Q: What is the target, and where does the binder sit on it?

A: It is an antibiotic biosynthesis monooxygenase from Propionibacteriaceae, possibly one domain of it. The binder, a nanobody, lies along a strand near the C-terminus and against neighbouring helices. All structures and outcomes here are computer predictions, not measurements of binding.

Q: The target sequence is MSYQVIAQYRARPDTADQVAELLPRLAAASRTEAGCQAYTVNRDLEDTARFVIVETYRTAEDLATHRETEHFNEIAVGQIIPLLAHREVSAGQLDPV

The starting nanobody, numbered sequentially rather than by an antibody scheme, is QVQLVESGGGLVQPGGSLRLSCAASGSIISLSSMGWYRQAPGKQRELVAHITIGGRILYADSVKGRFTISRDNAKNTVYLQMNSLKPEDTAVYYCNEESAKLVNARTNGYRLYSSWGQGTQVTVSS

Co-folded model of the target and the binder:
């Protein structure tokens, strides 16, 4: 079983390109975590201030570890999140198919 | 409902100190990430200091070495000690709390909830 995160970000119009530049750095650093199975960043083609991040971890504990990392706190908390107008985050276990 | 009440703001001279407090109710701050943000007139809100559930601390570059975030779990209160204050620190300071709430027990599904205080004014002026 894996644990999925869906984060929905909306940058302000004047910060959208900055967010787009920072998110790949966060993704690359996040993929170095042993518990991170996937980390993809997606920019909305119609509302270019909107981003969807899909993350997969081995366990919910690995997600908790992710949020304690230096790269999450320096890049996400310190740089990306202050540039956002809105942020929604949901997480849960994926059902087997 | 989570409620956050900031206090400790005021008028201070450059070089002075203030200690802000954020008293929380309706949540347990040791199970939350907590932050201080500020917004000056005509400017966007910015992060000042953040403390994770695990106790990792982040400061904005503009306040490093001058400000200290801490929490007192017994009082369910987060503090911001502000030393060597400058006119550019003038802003309304907001406390923020984020915690995960179980929304689906079958999938261990969580949603992050974010709560904000009403703010406390800090003015640094000679």
């Amino acid at each position: 079983m894996s644990y999925q995160v869906i984060a929905q970000y909306r940058a302000r119009p004047d910060t959208a390109d900055q967010v787009a530049e920072l998110l790949p750095r966060l993704a690359a650093a996040s993929r170095t975590e042993a518990g991170c199975q996937a980390y993809t960043v997606n920019r909305d083609l119609e509302d270019t201030a909107r981003f969807v991040i899909v993350e997969t971890y081995r366990t919910a504990e690995d997600l908790a570890t992710h949020r304690e990392t230096e790269h999450f706190n320096e890049i996400a908390v310190g740089q990306i999140i202050p540039l956002l107008a809105h942020r929604e985050v949901s997480a849960g276990q994926l059902d087997p198919v | 409902q989570v409620q956050l009440v900031e206090s400790g703001g005021g008028l201070v001279q450059p070089g002075g100190s203030l200690r802000l407090s954020c008293a929380a109710s309706g949540s347990i701050i040791s199970l939350s990430s907590m932050g201080w943000y500020r917004q000056a007139p005509g400017k966007q809100r910015e992060l000042v200091a953040h403390i994770t559930i695990g106790g990792r601390i982040l400061y904005a570059d503009s306040v490093k070495g001058r400000f200290t975030i801490s929490r007192d779990n017994a009082k369910n209160t987060v503090y911001l000690q502000m030393n060597s204050l400058k006119p550019e620190d003038t802003a309304v300071y907001y406390c923020n709390e984020e915690s995960a709430k179980l929304v689906n027990a079958r999938t261990n599904g969580y949603r992050l909830y974010s709560s904000w205080g009403q703010g406390t004014q800090v003015t640094v002026s000679s």

How do they meet?

A: The binder's CDR3 pairs backbone to backbone with target Val89, Ala91 and Gln93, and forms salt bridges with Arg87, Glu88 and Asp95. CDR2 hydrogen-bonds to target Glu68 and leans on Asn73, Glu74 and Val77. This design is the first baseline, the running best against which each round is judged.

Q: The first round makes E98Y and G109H in CDR3. What happens?

A: It comes out far behind in the prediction. Binder Glu98 has a salt bridge with target Arg87, and Gly109 grazes Ala91 and Gly92. The variant cannot be placed reliably, so its contacts are unknown. Lost charge pairing or crowding at the strand could be responsible.

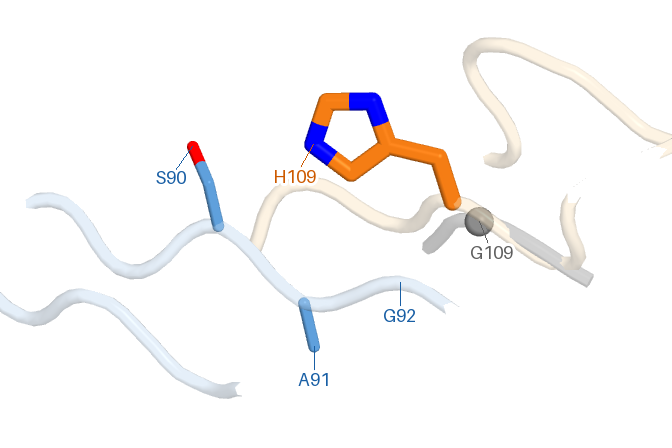
G109H near target Ser90, Ala91 and Gly92, with the old side chain gray, the new one orange and target residues blue. Here and below, any dashes link polar atoms that lie close in one sampled model; only those that persist from model to model count as bonds in the text.

Q: What about G109P with Y110R?

A: The pair falls far behind in the prediction. Binder Arg110 keeps tyrosine's backbone bond to target Ala91, but Pro109 loses glycine's light touch, and the loop's bonds to Gln93 and Tyr3 disappear. Proline's rigid ring may distort the loop, though arginine could also contribute.

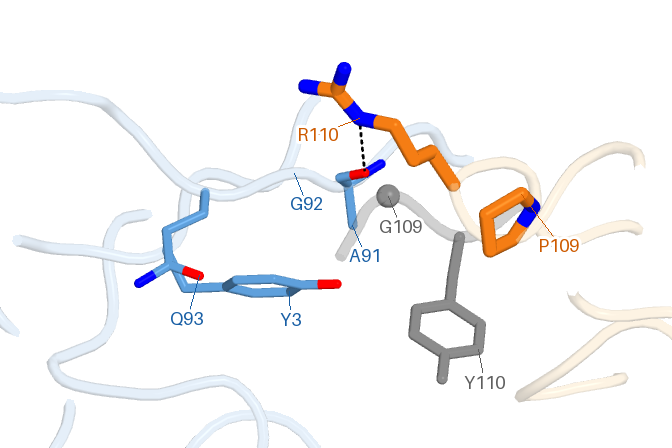
G109P and Y110R with target Tyr3, Ala91, Gly92 and Gln93.

Q: And L58I in CDR2 with N108G in CDR3?

A: This design comes out behind. Binder Leu58 rests against target Asn73 and Glu74, while isoleucine reaches only Asn73. Gly108 retains asparagine's backbone bond to Tyr3, but its neighbour Thr107 lets go of Gln93. Either poorer packing or a looser loop could account for the predicted loss.

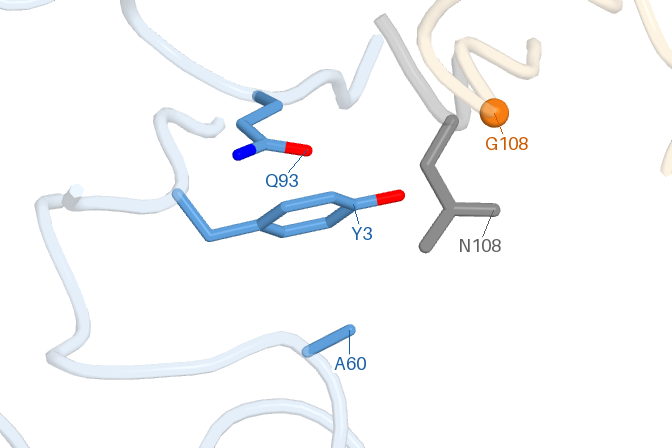
N108G with target Tyr3, Ala60 and Gln93.

Q: How do R106T and T107A fare in CDR3?

A: The prediction puts them far behind. Binder Arg106 pairs with target Asp95, which short, neutral threonine cannot replicate, while Ala107 preserves the backbone bond to Gln93. The missing salt bridge is a plausible cause, but neither substitution is isolated, and binder Arg56 also releases Glu68 and Asn73.

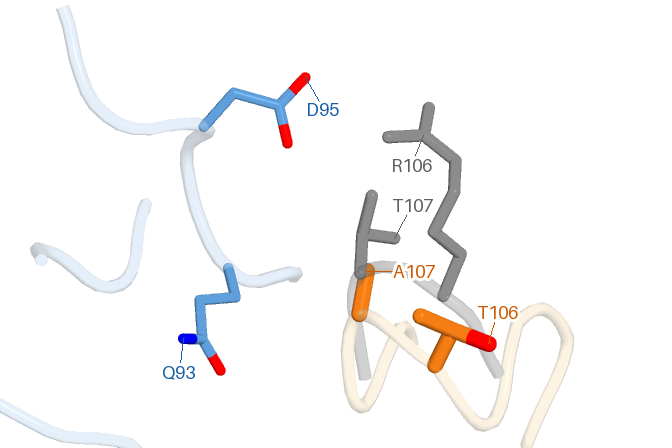
R106T and T107A with target Gln93 and Asp95.

Q: What does H50I do in CDR2?

A: It comes out behind in the prediction. Both histidine and isoleucine sit against target Val77. Elsewhere, binder Arg56 leaves Asn73, and framework Arg45 approaches the like-charged target Arg12. A flat ring may fit here better than an aliphatic chain, but the local contacts do not settle it.

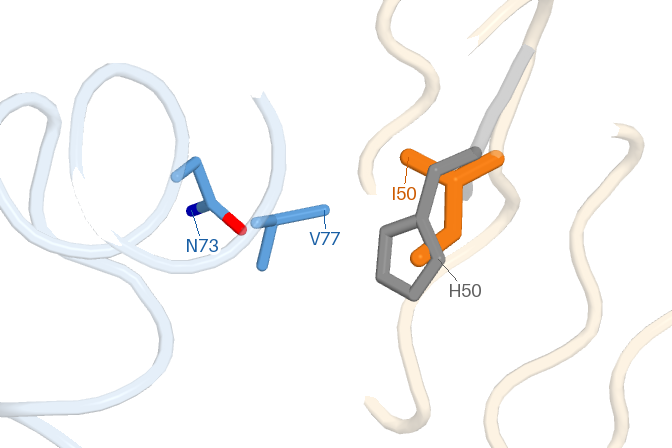
H50I with target Asn73 and Val77.

Q: And T107L, back in CDR3?

A: It draws level, so the baseline stays. Leucine makes the same backbone bond to target Gln93 as threonine, and binder Asn108 gains some packing against Tyr3. A main-chain bond needs no particular side chain, which probably explains the tolerance.

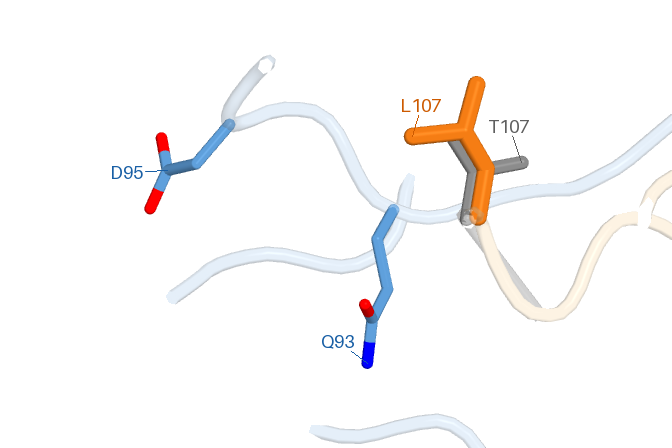
T107L with target Gln93 and Asp95.

Q: This round combines L58K, G109T and Y110A. Where does it land?

A: Far behind in the prediction. Binder Lys58 gains a salt bridge to target Glu74 but gives up leucine's contact with Asn73. Thr109 presses against Gly92, and Ala110 still bonds to Ala91. The new contacts evidently do not compensate. Replacing Gly109 again accompanies a large drop, suggesting that the loop needs its smallness or flexibility, although it never changes alone.

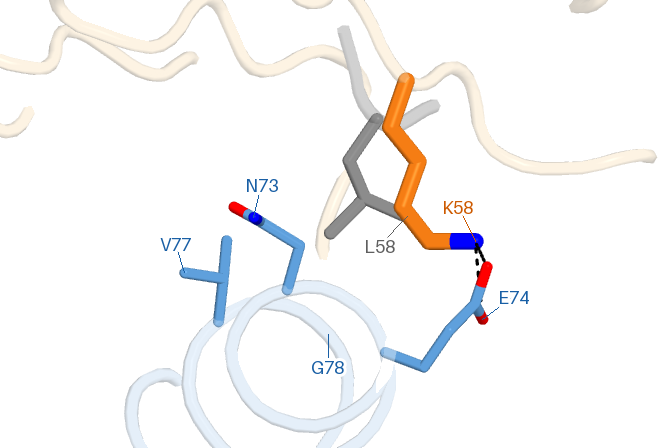
L58K with target Asn73, Glu74, Val77 and Gly78.

Q: What follows from I53H in CDR2?

A: The variant comes out behind. Binder Ile53 only brushes target Glu68, and histidine makes no lasting contact. The adjacent Gly54 loses its backbone bond to Glu68, so the ring may hurt predicted binding indirectly, by shifting the turn.

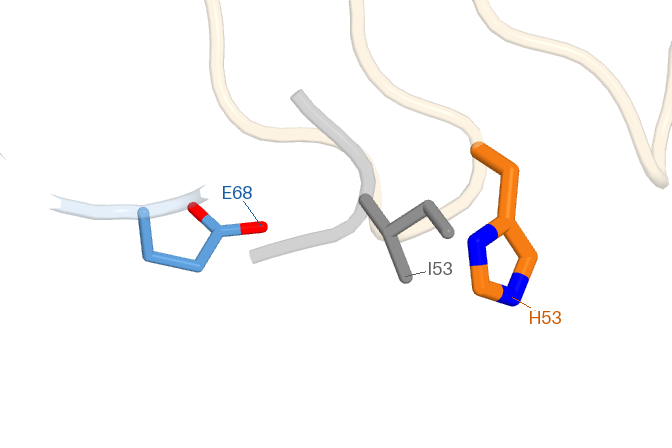
I53H with target Glu68.

Q: How about H50M, N108V and L112E together?

A: The prediction places them behind. Binder Met50 still meets target Val77, and Val108 keeps the backbone bond to Tyr3. Glu112 holds Val89 as leucine does and adds salt bridges to Arg67 and Arg87. However, binder Thr52 and Gly54 lose their bonds to Glu68, which may outweigh the attractive new charge pairing.

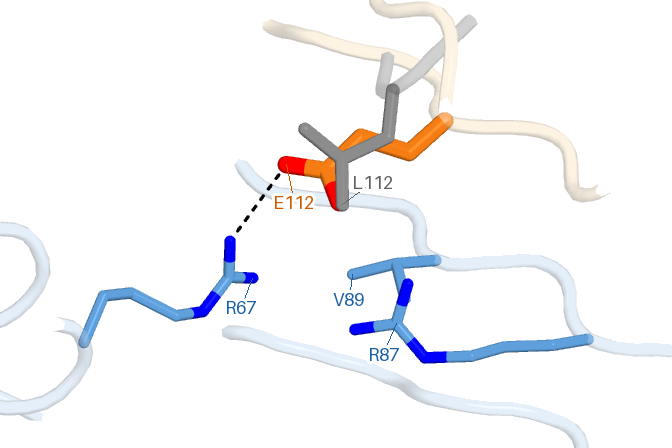
L112E with target Arg67, Arg87 and Val89.

Q: What of R111V, L112M and Y113L, consecutive in CDR3?

A: They come out about even, and the baseline is unchanged. Binder Val111 trades arginine's salt bridge to target Glu88 for a faint touch on Val89 and Ser90. Met112 loses Arg67 but keeps both packing and backbone pairing with Val89. Position 113 stays unengaged. The Glu88 bridge looks dispensable, unless the other substitutions offset its loss.

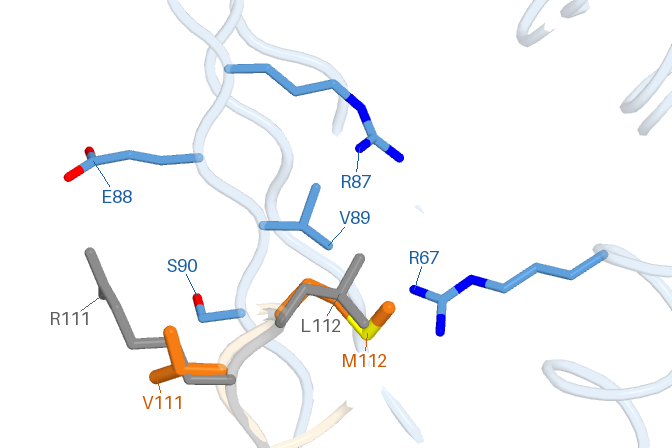
R111V and L112M with target Arg67, Arg87, Glu88, Val89 and Ser90.

Q: And I53V, Y110F and L112K?

A: This set ends up behind in the prediction. Binder Val53 slips away from target Glu68, while Phe110 maintains the bond to Ala91. Lys112 still holds Val89 but brings a positive charge close to Arg67 and Arg87. Repulsion may contribute, yet designs with either charge at 112 trail, so a neutral, hydrophobic residue seems the safer choice.

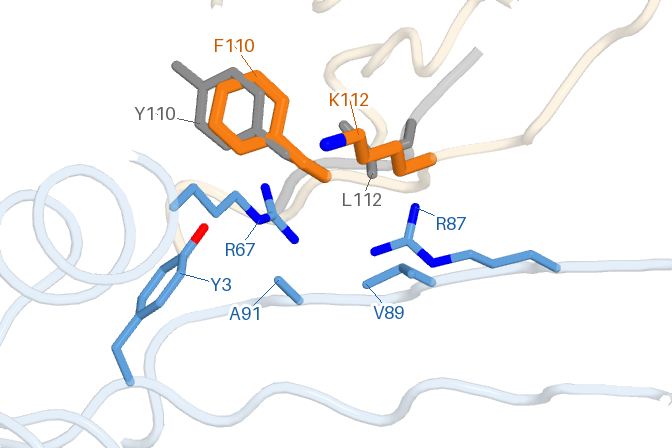
Y110F and L112K with target Tyr3, Arg67, Arg87, Val89 and Ala91.

Q: What happens with G54Q and G55D in the CDR2 turn?

A: They come out behind. Binder Gln54 lies against target Glu68 but lacks glycine's backbone bond to it, and Asp55 loses the slight contact of Gly55. Glycines allow backbone angles that other residues resist, so the predicted decline may reflect a reshaped turn.

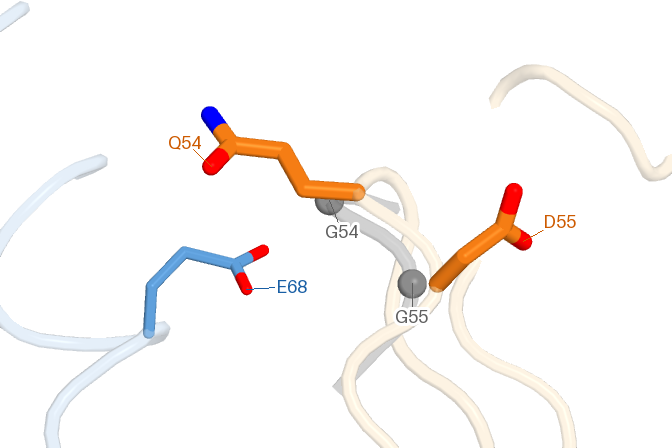
G54Q and G55D with target Glu68.

Q: What does S114M do, near the end of CDR3?

A: It comes out far ahead in the prediction and becomes the baseline. Binder Ser114 has no stable partner, whereas methionine reaches target Ile81 and Arg87. Its long, flexible, nonpolar side chain probably fills space between helix and strand that serine leaves empty. Framework Tyr37 also bonds to the backbone of Val77, and Arg45 meets Pro82 and nears Arg12. Those shifts occur in trailing designs too, which points to methionine's own packing as the source of the gain.

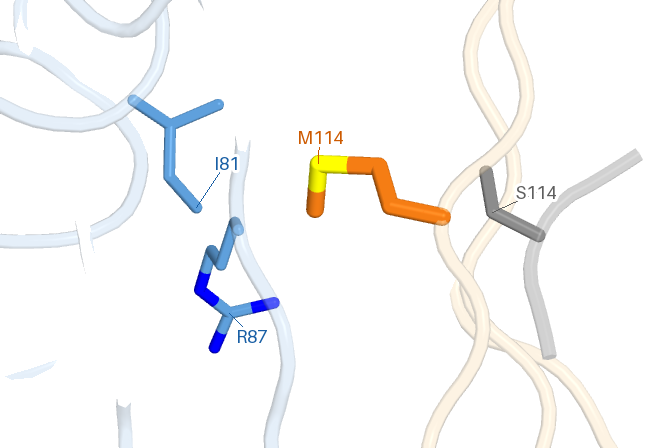
S114M with target Ile81 and Arg87.

Q: With Met114 in place, how do T52S in CDR2 and Y113T in CDR3 fare?

A: The prediction puts them ahead, and both are carried forward. Binder Ser52 keeps threonine's hydrogen bond to target Glu68 without its packing. Thr113 skims Arg87, where tyrosine has no regular contact. Met114 gains contact with His86 and a backbone bond to Arg87, and Arg111 settles against Glu88, although Leu58 leaves Glu74. Threonine favors strand geometry and may help extend the pairing, but the credit cannot be divided.

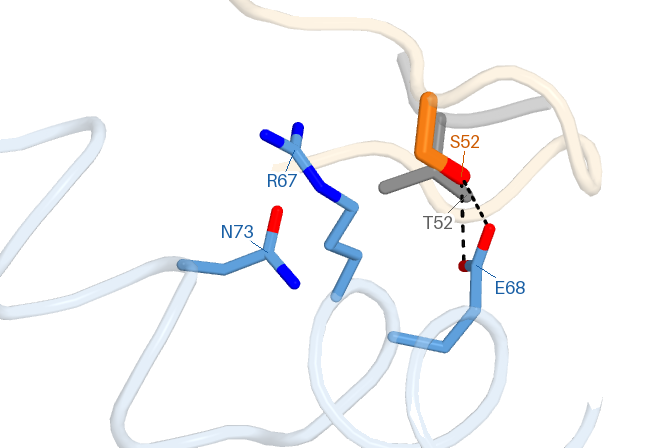
T52S with target Arg67, Glu68 and Asn73.

Q: What about M34A in CDR1, along with I53E and Y110I?

A: Together they come out ahead in the prediction and form the new baseline. Binder position 34 stays clear of the target, Glu53 lightly touches target Glu68, and Ile110 keeps the backbone bond to Ala91. Met114 actually loses Ile81. These contacts do not explain the gain, though isoleucine's preference for strands might help.

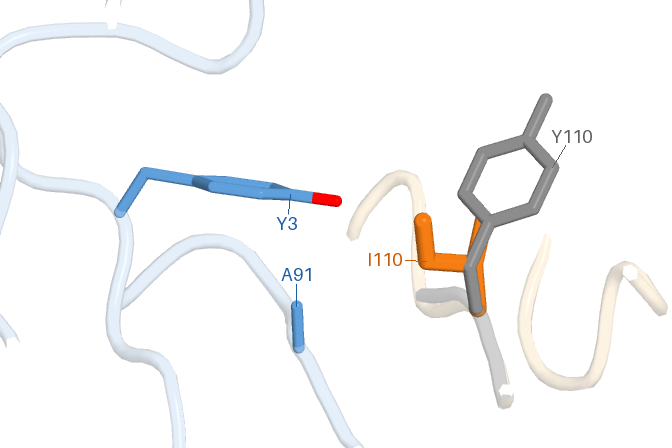
Y110I with target Tyr3 and Ala91.

Q: And R56I in CDR2?

A: It finishes level and is not adopted. Binder Arg56 hydrogen-bonds to the backbone of target Glu68, while isoleucine merely grazes Glu68 and Asn73. That bond appears to add little to predicted binding.

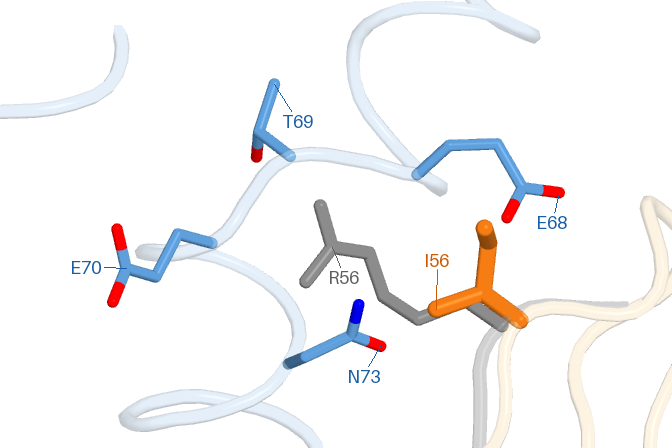
R56I with target Glu68, Thr69, Glu70 and Asn73.

Q: What comes of S33G in CDR1?

A: The prediction is again about even, so the baseline stands. Binder Ser33 has a marginal contact with target Arg67 that glycine lacks. Arg56 also loses its bond to Glu68, further suggesting that this bond is expendable.

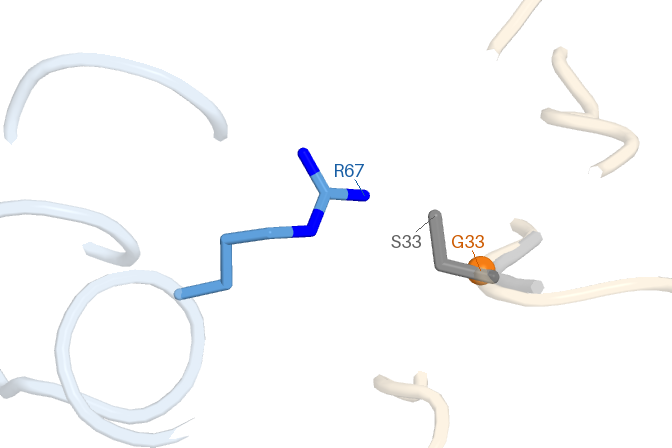
S33G with target Arg67.

Q: Which design is best overall?

A: The one carrying M34A, T52S, I53E, Y110I, Y113T and S114M. It comes out far ahead of the start, with a confidently predicted interface.

Its sequence is QVQLVESGGGLVQPGGSLRLSCAASGSIISLSSAGWYRQAPGKQRELVAHISEGGRILYADSVKGRFTISRDNAKNTVYLQMNSLKPEDTAVYYCNEESAKLVNARTNGIRLTMSWGQGTQVTVSS

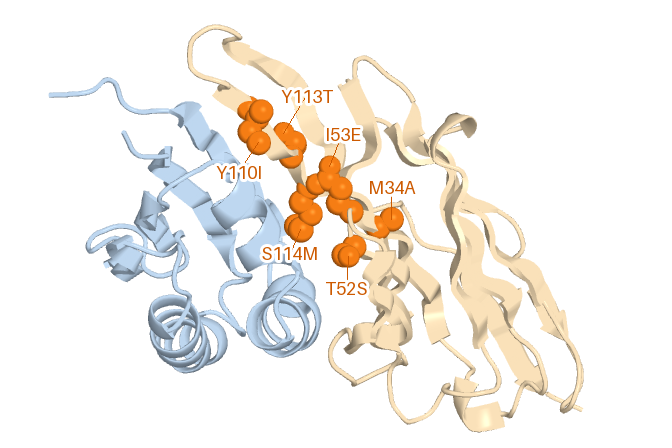
The final complex, with the target pale blue, the binder pale orange and side chains that differ from the start as orange spheres.

Q: So what does this target want from a binder?

A: The predictions favor a CDR3 that extends the target's sheet, with binder positions 114, 112, 110 and 107 pairing with Arg87, Val89, Ala91 and Gln93 respectively. The clearest gain comes from a long, nonpolar side chain at 114, methionine, beside target Arg87. Position 112 appears to suit leucine or methionine against Val89, and 107 accepts threonine or leucine. Binder Glu98 complements target Arg67 and Arg87.

On the helices, the favored design has a small hydroxyl residue at 52 and glycine at 54 bonding to target Glu68, His50 against Val77, and Leu58 against Asn73. Framework Tyr37 and Trp116 cover the hydrophobic Ile81 and Pro82 with aromatic rings.

The predictions argue against isoleucine at 50 and histidine at 53. Less certainly, since these changes come in combinations, they discourage replacing Gly54, Gly109, Glu98 or Arg106, or putting a charge at 112. Designs that gain a salt bridge while losing other contacts do not come out ahead.